Designing a nanobody against a DUF192 domain-containing protein

This site poses a mixed chemical problem: a binder has to cover tryptophan and aliphatic side chains, pair with exposed backbone, and accommodate aspartates and arginines close by. The target was a DUF192 domain-containing protein from Acidimicrobiales, and the binder was a nanobody. All structures and changes in binding were computed, not measured.

Target sequence: MALVPWLVRNGDVLASVETAATHRERRRGLIGRDPLDGVLRMRARSVHTFGMRVPIDVVTCVPTGASGYRVARVLTVVPRRVTRPSLTASVVFEAEAGSFRRWDVRAGDRLEVRGDD

Starting nanobody: EVQLVESGGGLVQPGGSLRLSCAASDYTFSIRITGWYRQAPGKGREFVAAIDRSGNALYADSVKGRFTISRDNSKNTVYLQMNSLRAEDTAVYYCAASTYDSPKFSYWGQGTQVTVSS

Co-folded model of the target and the binder:
């Protein structure tokens, strides 16, 4: 088992994190993937769903330090859409539709990614 | 309804090892994350480790390198292998579970005592 980072809110463990690090990975996001057990993190100011077959949940975040984030928006994005680019929110977490709602993630929340070494 | 039962606690000398088990009634259908927390007398509950269905693990800094969380799907059981135990590891250890319907750890076992003493 590889150690992966985890998304945490106020000490509450939410999900494991996969990072889309390459340009290709960031452009694709969740397209063509099997269902994700956790969340996908990427540096992005906008998200598209062209090529998706199902809706996804998207959380846009303003980085607040090395491993910290403030949630700007929480969205469910249907296929064949693109979100409005943000000037300040430069990191996105993507997950299976309904995930962030079930975890009660809201705009203004402070999130941390632990194990991001 | 998910029911969690911890076992494997006990008295052990410093430097010793214990393996805790958390058996669940329904790991295959509703449980998303299983975690271990601990509570020492006079202190709040402290996160120890967590594991998701894919086997990805998270550890508190205080136990990293000494504790290993694992899961056995055939037995509906999650384990916490505790090595190099120290006096400060003395606590009641609780198994907890997050389901797909719950935003947080909503199910908790009754706890098992771990005592590290000379």
């Amino acid at each position: 088992m590889a150690l992966v980072p985890w998304l945490v809110r106020n000490g509450d463990v939410l999900a494991s994190v996969e990072t889309a690090a390459t340009h290709r990975e960031r452009r694709r996001g969740l397209i063509g993937r099997d269902p994700l057990d956790g969340v996908l993190r990427m540096r992005a100011r906008s998200v598209h769903t062209f090529g998706m077959r199902v809706p996804i949940d998207v959380v846009t975040c303003v980085p607040t330090g090395a491993s910290g984030y403030r949630v700007a928006r929480v969205l469910t994005v249907v296929p064949r859409r693109v979100t409005r680019p943000s000037l300040t929110a430069s990191v996105v977490f993507e997950a299976e539709a309904g995930s962030f709602r079930r975890w009660d993630v809201r705009a203004g929340d402070r999130l941390e990614v632990r194990g991001d070494d | 309804e998910v029911q969690l039962v911890e076992s494997g606690g006990g008295l052990v000398q410093p430097g010793g090892s214990l393996r805790l088990s958390c058996a669940a009634s329904d790991y295959t259908f509703s449980i998303r994350i299983t975690g271990w927390y601990r509570q020492a007398p006079g202190k709040g509950r402290e996160f120890v480790a967590a594991i998701d269905r894919s086997g990805n693990a998270l550890y508190a800094d205080s136990v990293k390198g000494r504790f290993t969380i694992s899961r056995d799907n055939s037995k509906n059981t999650v384990y916490l292998q505790m090595n190099s135990l120290r006096a400060e590891d003395t606590a009641v250890y609780y198994c907890a579970a997050s389901t797909y319907d719950s935003p947080k750890f909503s199910y908790w076992g009754q706890g098992t005592q771990v005592t590290v003493s000379s």

Numbering runs sequentially along each chain, with no antibody scheme. Every change was made in the binder, on the running best, which at first was the starting nanobody.

The first variant was A57G in CDR2, where the alanine's backbone hydrogen-bonded to target W6. With A57G in the binder, predicted affinity held about steady. Glycine kept that bond, which probably explains why the methyl group was dispensable. The running best did not change.

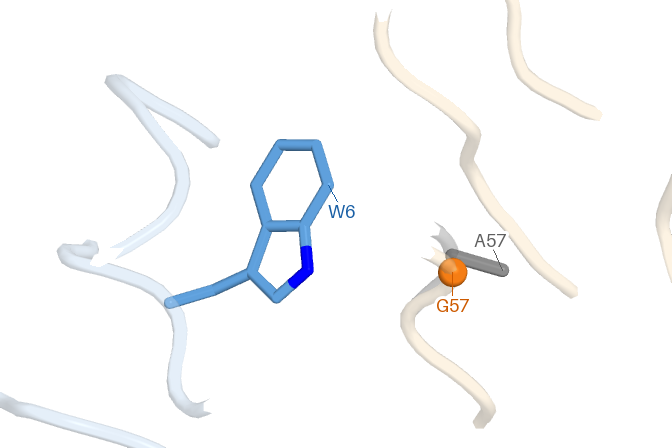
A57G beside target W6, with the old side chain gray, the new one orange and target residues blue. Only one of the repeated predictions is pictured each time, with dashes for its possible hydrogen bonds; the text counts only contacts that most of the models share.

R32Y replaced a CDR1 arginine that hydrogen-bonded to the backbone of target L14 and lay against target W103. Predicted affinity after R32Y stood below that of the running best. Tyrosine still met W103 but bonded to the backbone of target D37 instead, so losing the L14 bond was a likely cost.

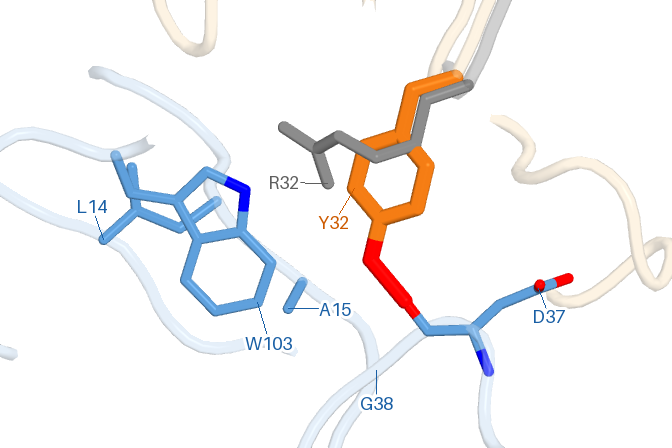
R32Y with target L14, D37 and W103.

D52R reversed a charge in CDR2. The aspartate touched target W6 and D37 and hydrogen-bonded to target S16, despite sharing D37's negative charge. D52R was expected to weaken the complex greatly, and no reliable binding pose emerged. Arginine looks complementary to D37 on paper, but it may have been too long for the space and a poor partner for S16.

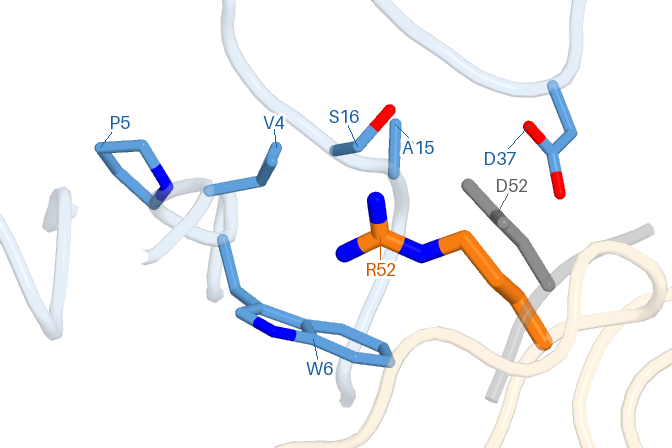
D52R with target W6, S16 and D37.

R32K kept the positive charge of the arginine that reached target L14 and W103. This variant's modelled binding underperformed the running best. Like tyrosine, lysine retained W103 and swapped the L14 backbone bond for one to target D37. Charge alone apparently could not replace arginine's reach and hydrogen-bonding geometry.

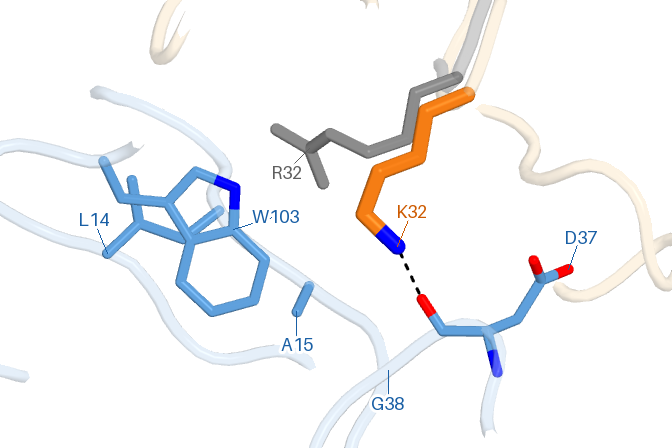
R32K with target L14, D37 and W103.

D52P put proline in place of the aspartate next to target W6, S16 and D37. With it, predicted affinity fell sharply, and the binder could not be placed with confidence. Proline's side chain cannot hydrogen-bond to S16, and its ring may also have distorted CDR2.

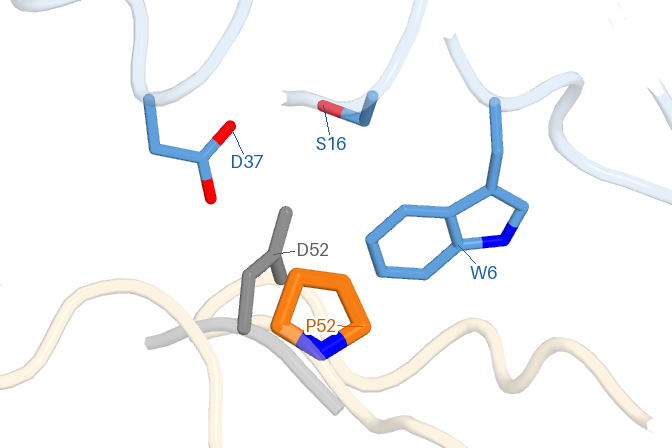
D52P with target W6, S16 and D37.

S54A and A57T came together in CDR2. The serine bonded to target D37 through both side chain and backbone, while the alanine's backbone bonded to target W6. Computed affinity stood below that of the running best. T57 kept the W6 bond, touched target M1 and paired with the backbone of target A2, but A54 only grazed D37. The lost D37 bonds may have outweighed the gains, though neither change was tested alone.

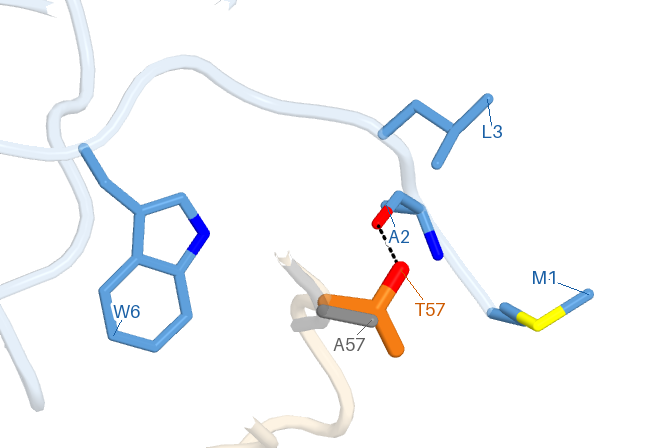
A57T with target M1, A2 and W6.

S54W enlarged that same D37-binding serine, while Y100G removed a CDR3 side chain from a residue whose backbone bonded to target R102. The pair was expected to weaken the complex severely and gave no dependable pose. Crowding near target D37 or a floppier CDR3 could have been responsible.

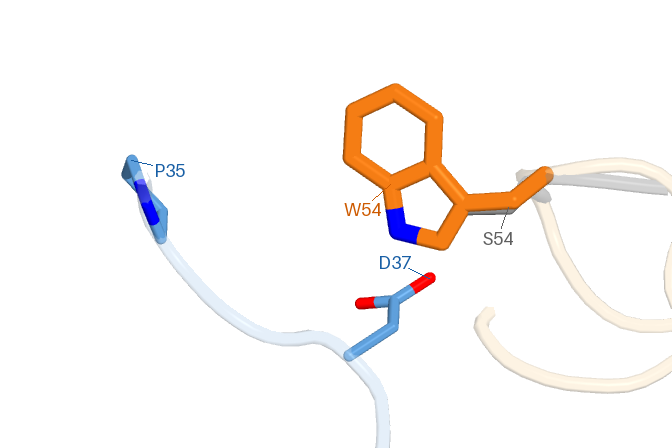
S54W with target P35 and D37.

L58E changed a CDR2 leucine resting on target W6 and V13, and F105N changed a CDR3 phenylalanine that brushed V13. Predicted binding fell far short of the running best, with no credible pose. Both put polar groups against a hydrophobic patch, where shedding water would probably be costly, but their shares could not be separated.

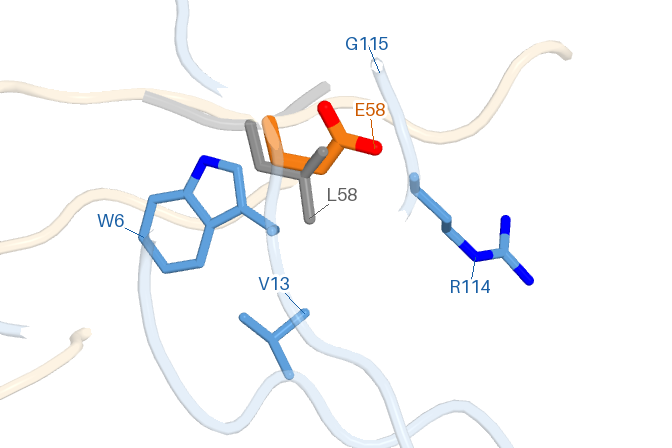
L58E with target W6, V13 and R114.

R32Y returned with Y100L, altering the residues that bonded to target L14 and R102, respectively. With both in the binder, predicted affinity fell. L100 kept the backbone bond to R102, while Y32 again traded L14 for target D37. Since R32Y had been unfavorable alone, it could account for the drop.

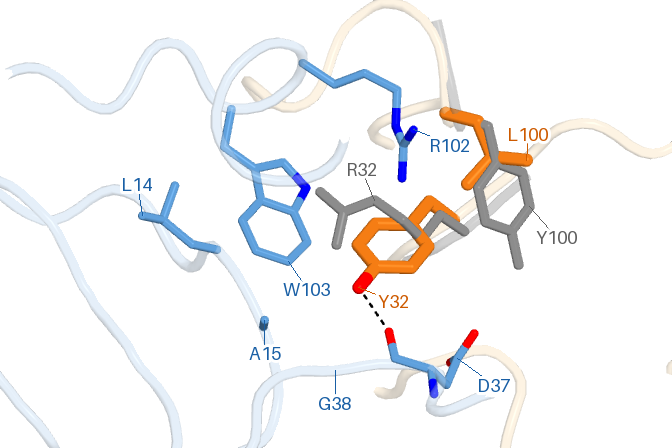
R32Y and Y100L with target L14, D37, R102 and W103.

Y59F removed the hydroxyl from a CDR2 tyrosine lying against target L3, and Y100T shrank the residue bonded to target R102. Predicted affinity stood above that of the running best, and both changes were carried forward. F59 touched target M1 as well as L3, while T100 hardly reached R102. Binder R53 gained a salt bridge to target D37, and binder N56 a hydrogen bond to target S16. A less polar side chain plausibly suited M1 and L3, but neither change could be credited alone.

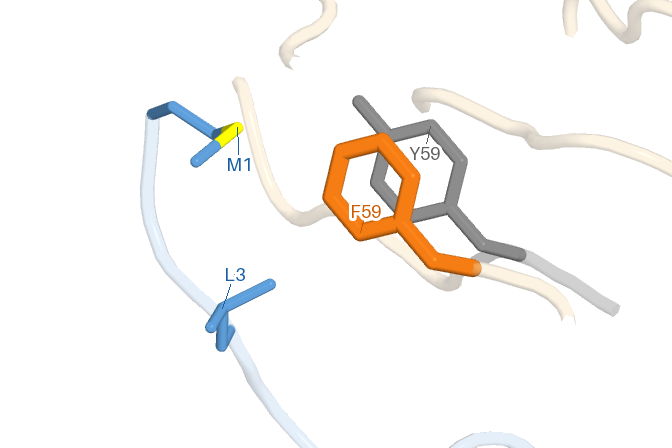
Y59F with target M1 and L3.

F59V then shrank the phenylalanine touching target M1 and L3. It was expected to strengthen the complex, and became the running best. Valine kept L3 and gave up M1. Meanwhile, binder A57 paired with the backbone of target V4, and binder I33 and F105 settled against target V13. The smaller side chain may have let the two backbones fit together more closely.

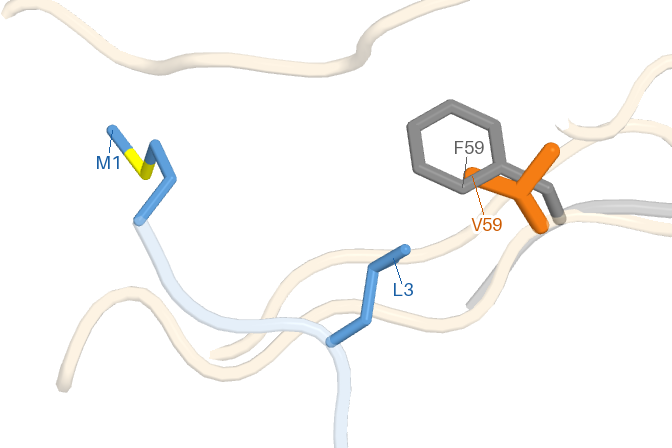
F59V with target M1 and L3.

I33P changed a CDR1 isoleucine covering target W6 and V13, and N56D changed a CDR2 asparagine that touched target V4 and bonded to target S16. The variant's modelled binding badly underperformed the running best, and its pose was unresolved. Proline could have disturbed the backbone, or the new charge could have repelled binder D52.

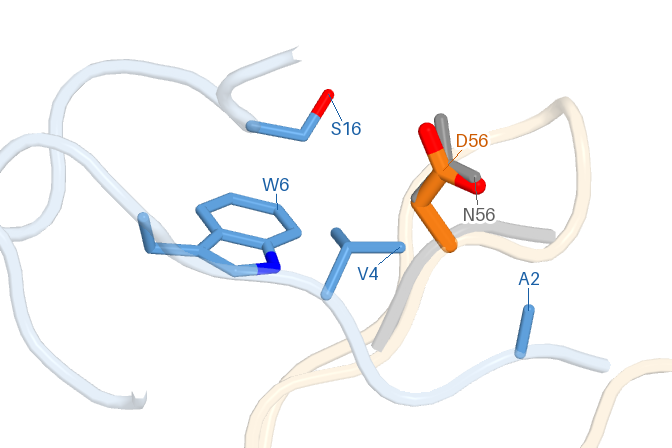
N56D laid onto the earlier design's pose, with target V4, W6 and S16.

S98K lengthened a CDR3 serine that had no steady contact with the target. With S98K in the binder, predicted affinity rose, and the change was kept. Lysine formed a salt bridge with target D12 and a hydrogen bond to the backbone of target V13, while binder K104 let go of D12. Position 98 seemed the better place for that charge because it could serve both partners.

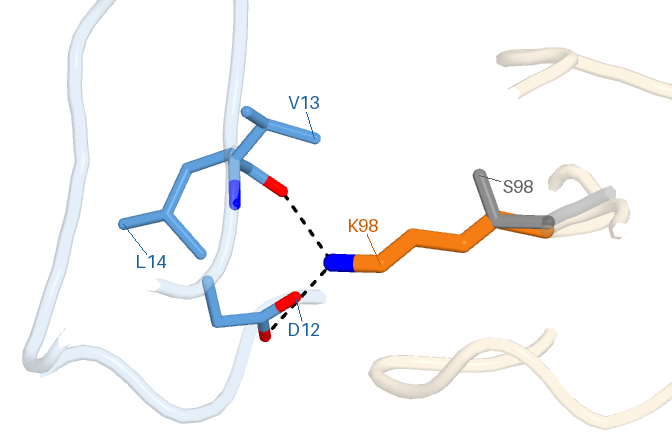
S98K with target D12, V13 and L14.

D52H replaced the aspartate bonded to target S16, and V59Y restored tyrosine in place of the valine against target L3. Computed affinity stood far below that of the running best, with no trustworthy pose. Either ring may have been too bulky, and earlier variants gave reason to suspect both positions.

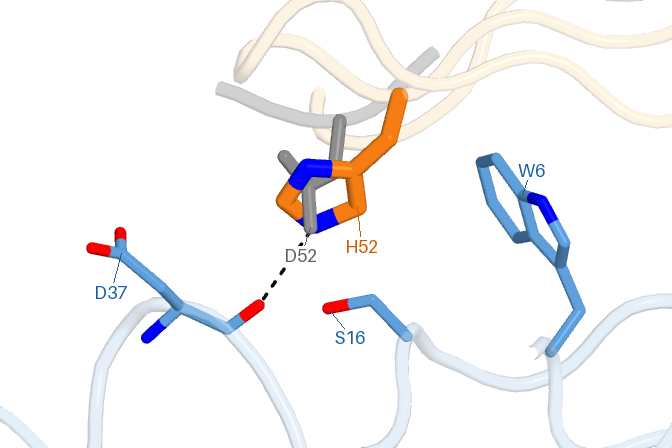
D52H with target W6, S16 and D37.

F29S changed a CDR1 phenylalanine without steady target contacts, and D52P again removed the aspartate beside target W6, S16 and D37. Together they were expected to weaken the complex greatly, and no convincing pose was found. D52P had done this alone, so little could be learned about F29S.

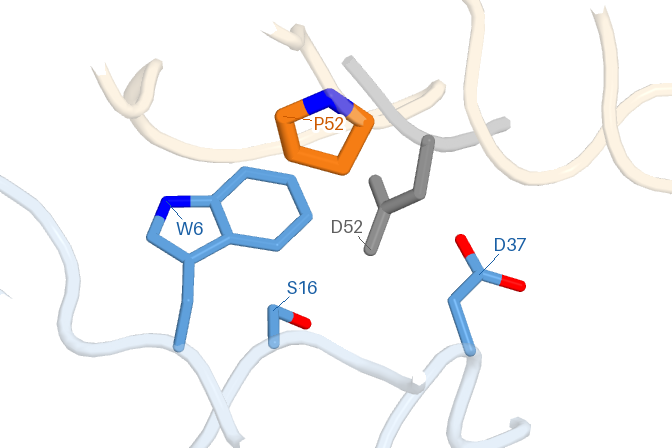
D52P with target W6, S16 and D37.

T100E put an acid where threonine only skimmed target R102. This variant's predicted binding paralleled the running best, which stayed in place. Glutamate scarcely reached R102 either and made no salt bridge, so the opposite charges were probably too far apart to matter.

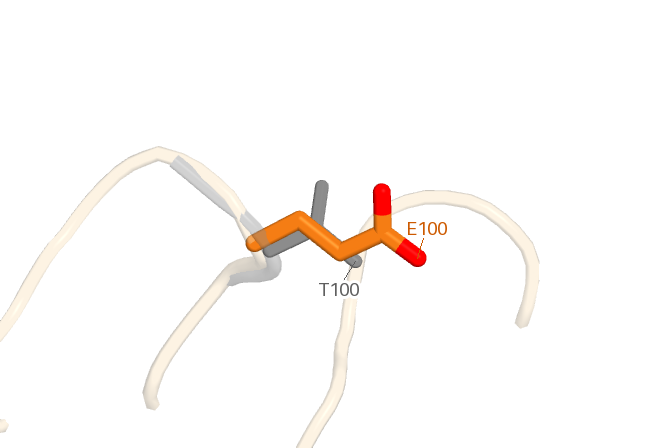
T100E, with no target residue close enough to be drawn.

D52L offered a hydrophobic side chain of roughly similar shape to the aspartate beside target W6, S16 and D37. With it, predicted affinity dropped steeply, and the pose became uncertain. Relieving the charge clash with D37 apparently did not make up for removing the polar partner of S16.

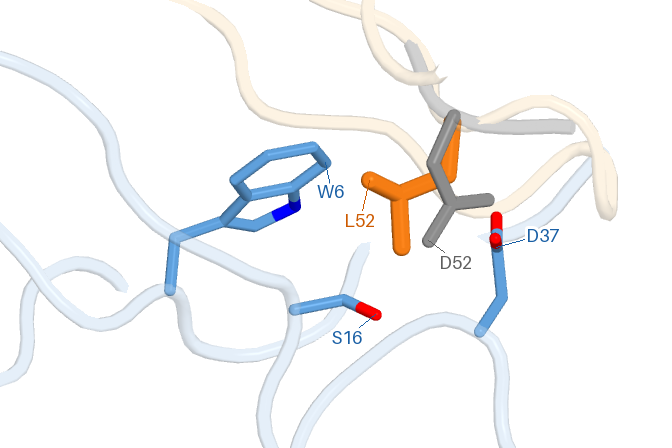
D52L laid onto the earlier design's pose, with target W6, S16 and D37.

D52T changed that aspartate to a small alcohol, and P103Y replaced a CDR3 proline resting on target W103. Predicted affinity stood far below that of the running best. Y103 still met W103, but T52 kept only target W6 and lost the bond to target S16. Binder G55 also lost its backbone pairing with target A2. This suggested that D52 helped position CDR2, although P103Y may have contributed.

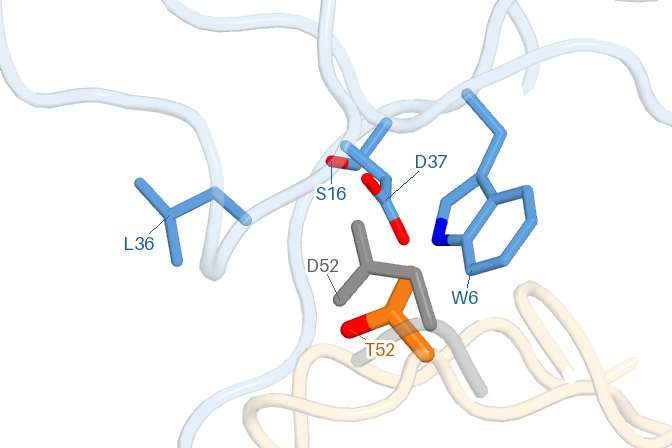
D52T with target W6, S16 and D37.

I33L altered the branching of the residue on target W6 and V13, while V59Y enlarged the one on target L3. The pair was expected to weaken the complex greatly. Both residues kept their partners, but binder G55 and A57 lost backbone bonds to target A2 and V4, respectively. That fitted the idea that a ring at 59 hinders backbone pairing, though I33L was never tested alone.

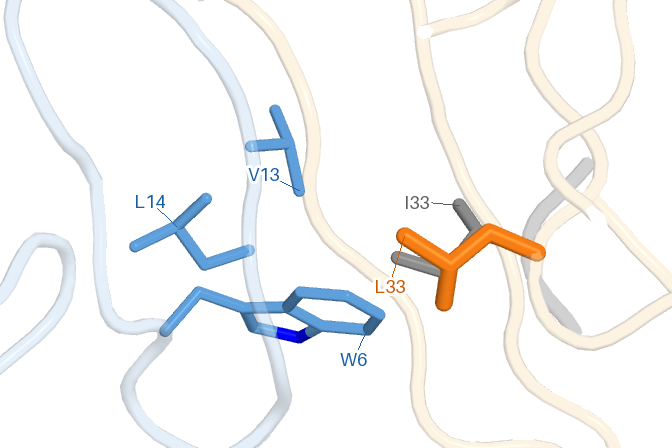
I33L with target W6, V13 and L14.

The best design overall was the S98K variant, which differed from the start by Y59V, S98K and Y100T. It was predicted to bind far better than the starting nanobody, with a confidently modelled interface.

Final sequence: EVQLVESGGGLVQPGGSLRLSCAASDYTFSIRITGWYRQAPGKGREFVAAIDRSGNALVADSVKGRFTISRDNSKNTVYLQMNSLRAEDTAVYYCAAKTTDSPKFSYWGQGTQVTVSS

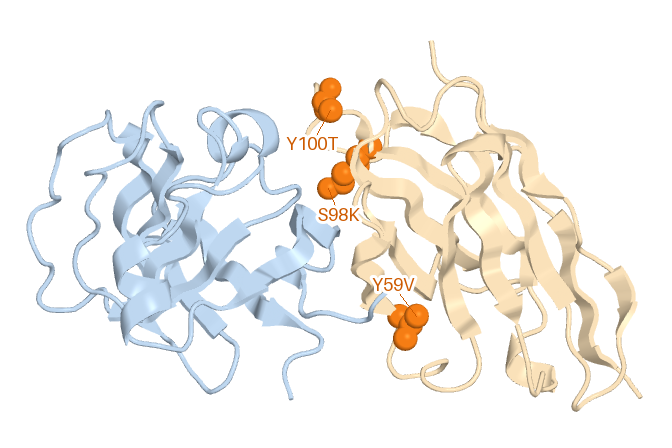
The final complex, with the target pale blue, the binder pale orange and side chains that differ from the start as orange spheres.

For this target, the predictions favored a CDR2 whose backbone, at G55 and A57, pairs with target A2 and V4, alongside a small hydrophobic residue at binder position 59 against target L3. They favored aspartate at 52 for target S16, arginine at 32 for the target's L14 backbone and W103, and lysine at 98 for the target's D12 and V13 backbone. Binder R53 and S54 held target D37, N56 bonded to target S16, and the nonpolar I33, F47, L58 and F105 covered the target's W6 and V13 patch, though none of these was changed in isolation. Position 100 appeared tolerant.

The predictions argued against replacing binder D52, however awkward its charge looks beside target D37, and against replacing binder R32, even with lysine. On evidence partly from paired changes, they also discouraged a bulky ring at 59 and polar side chains over the hydrophobic patch.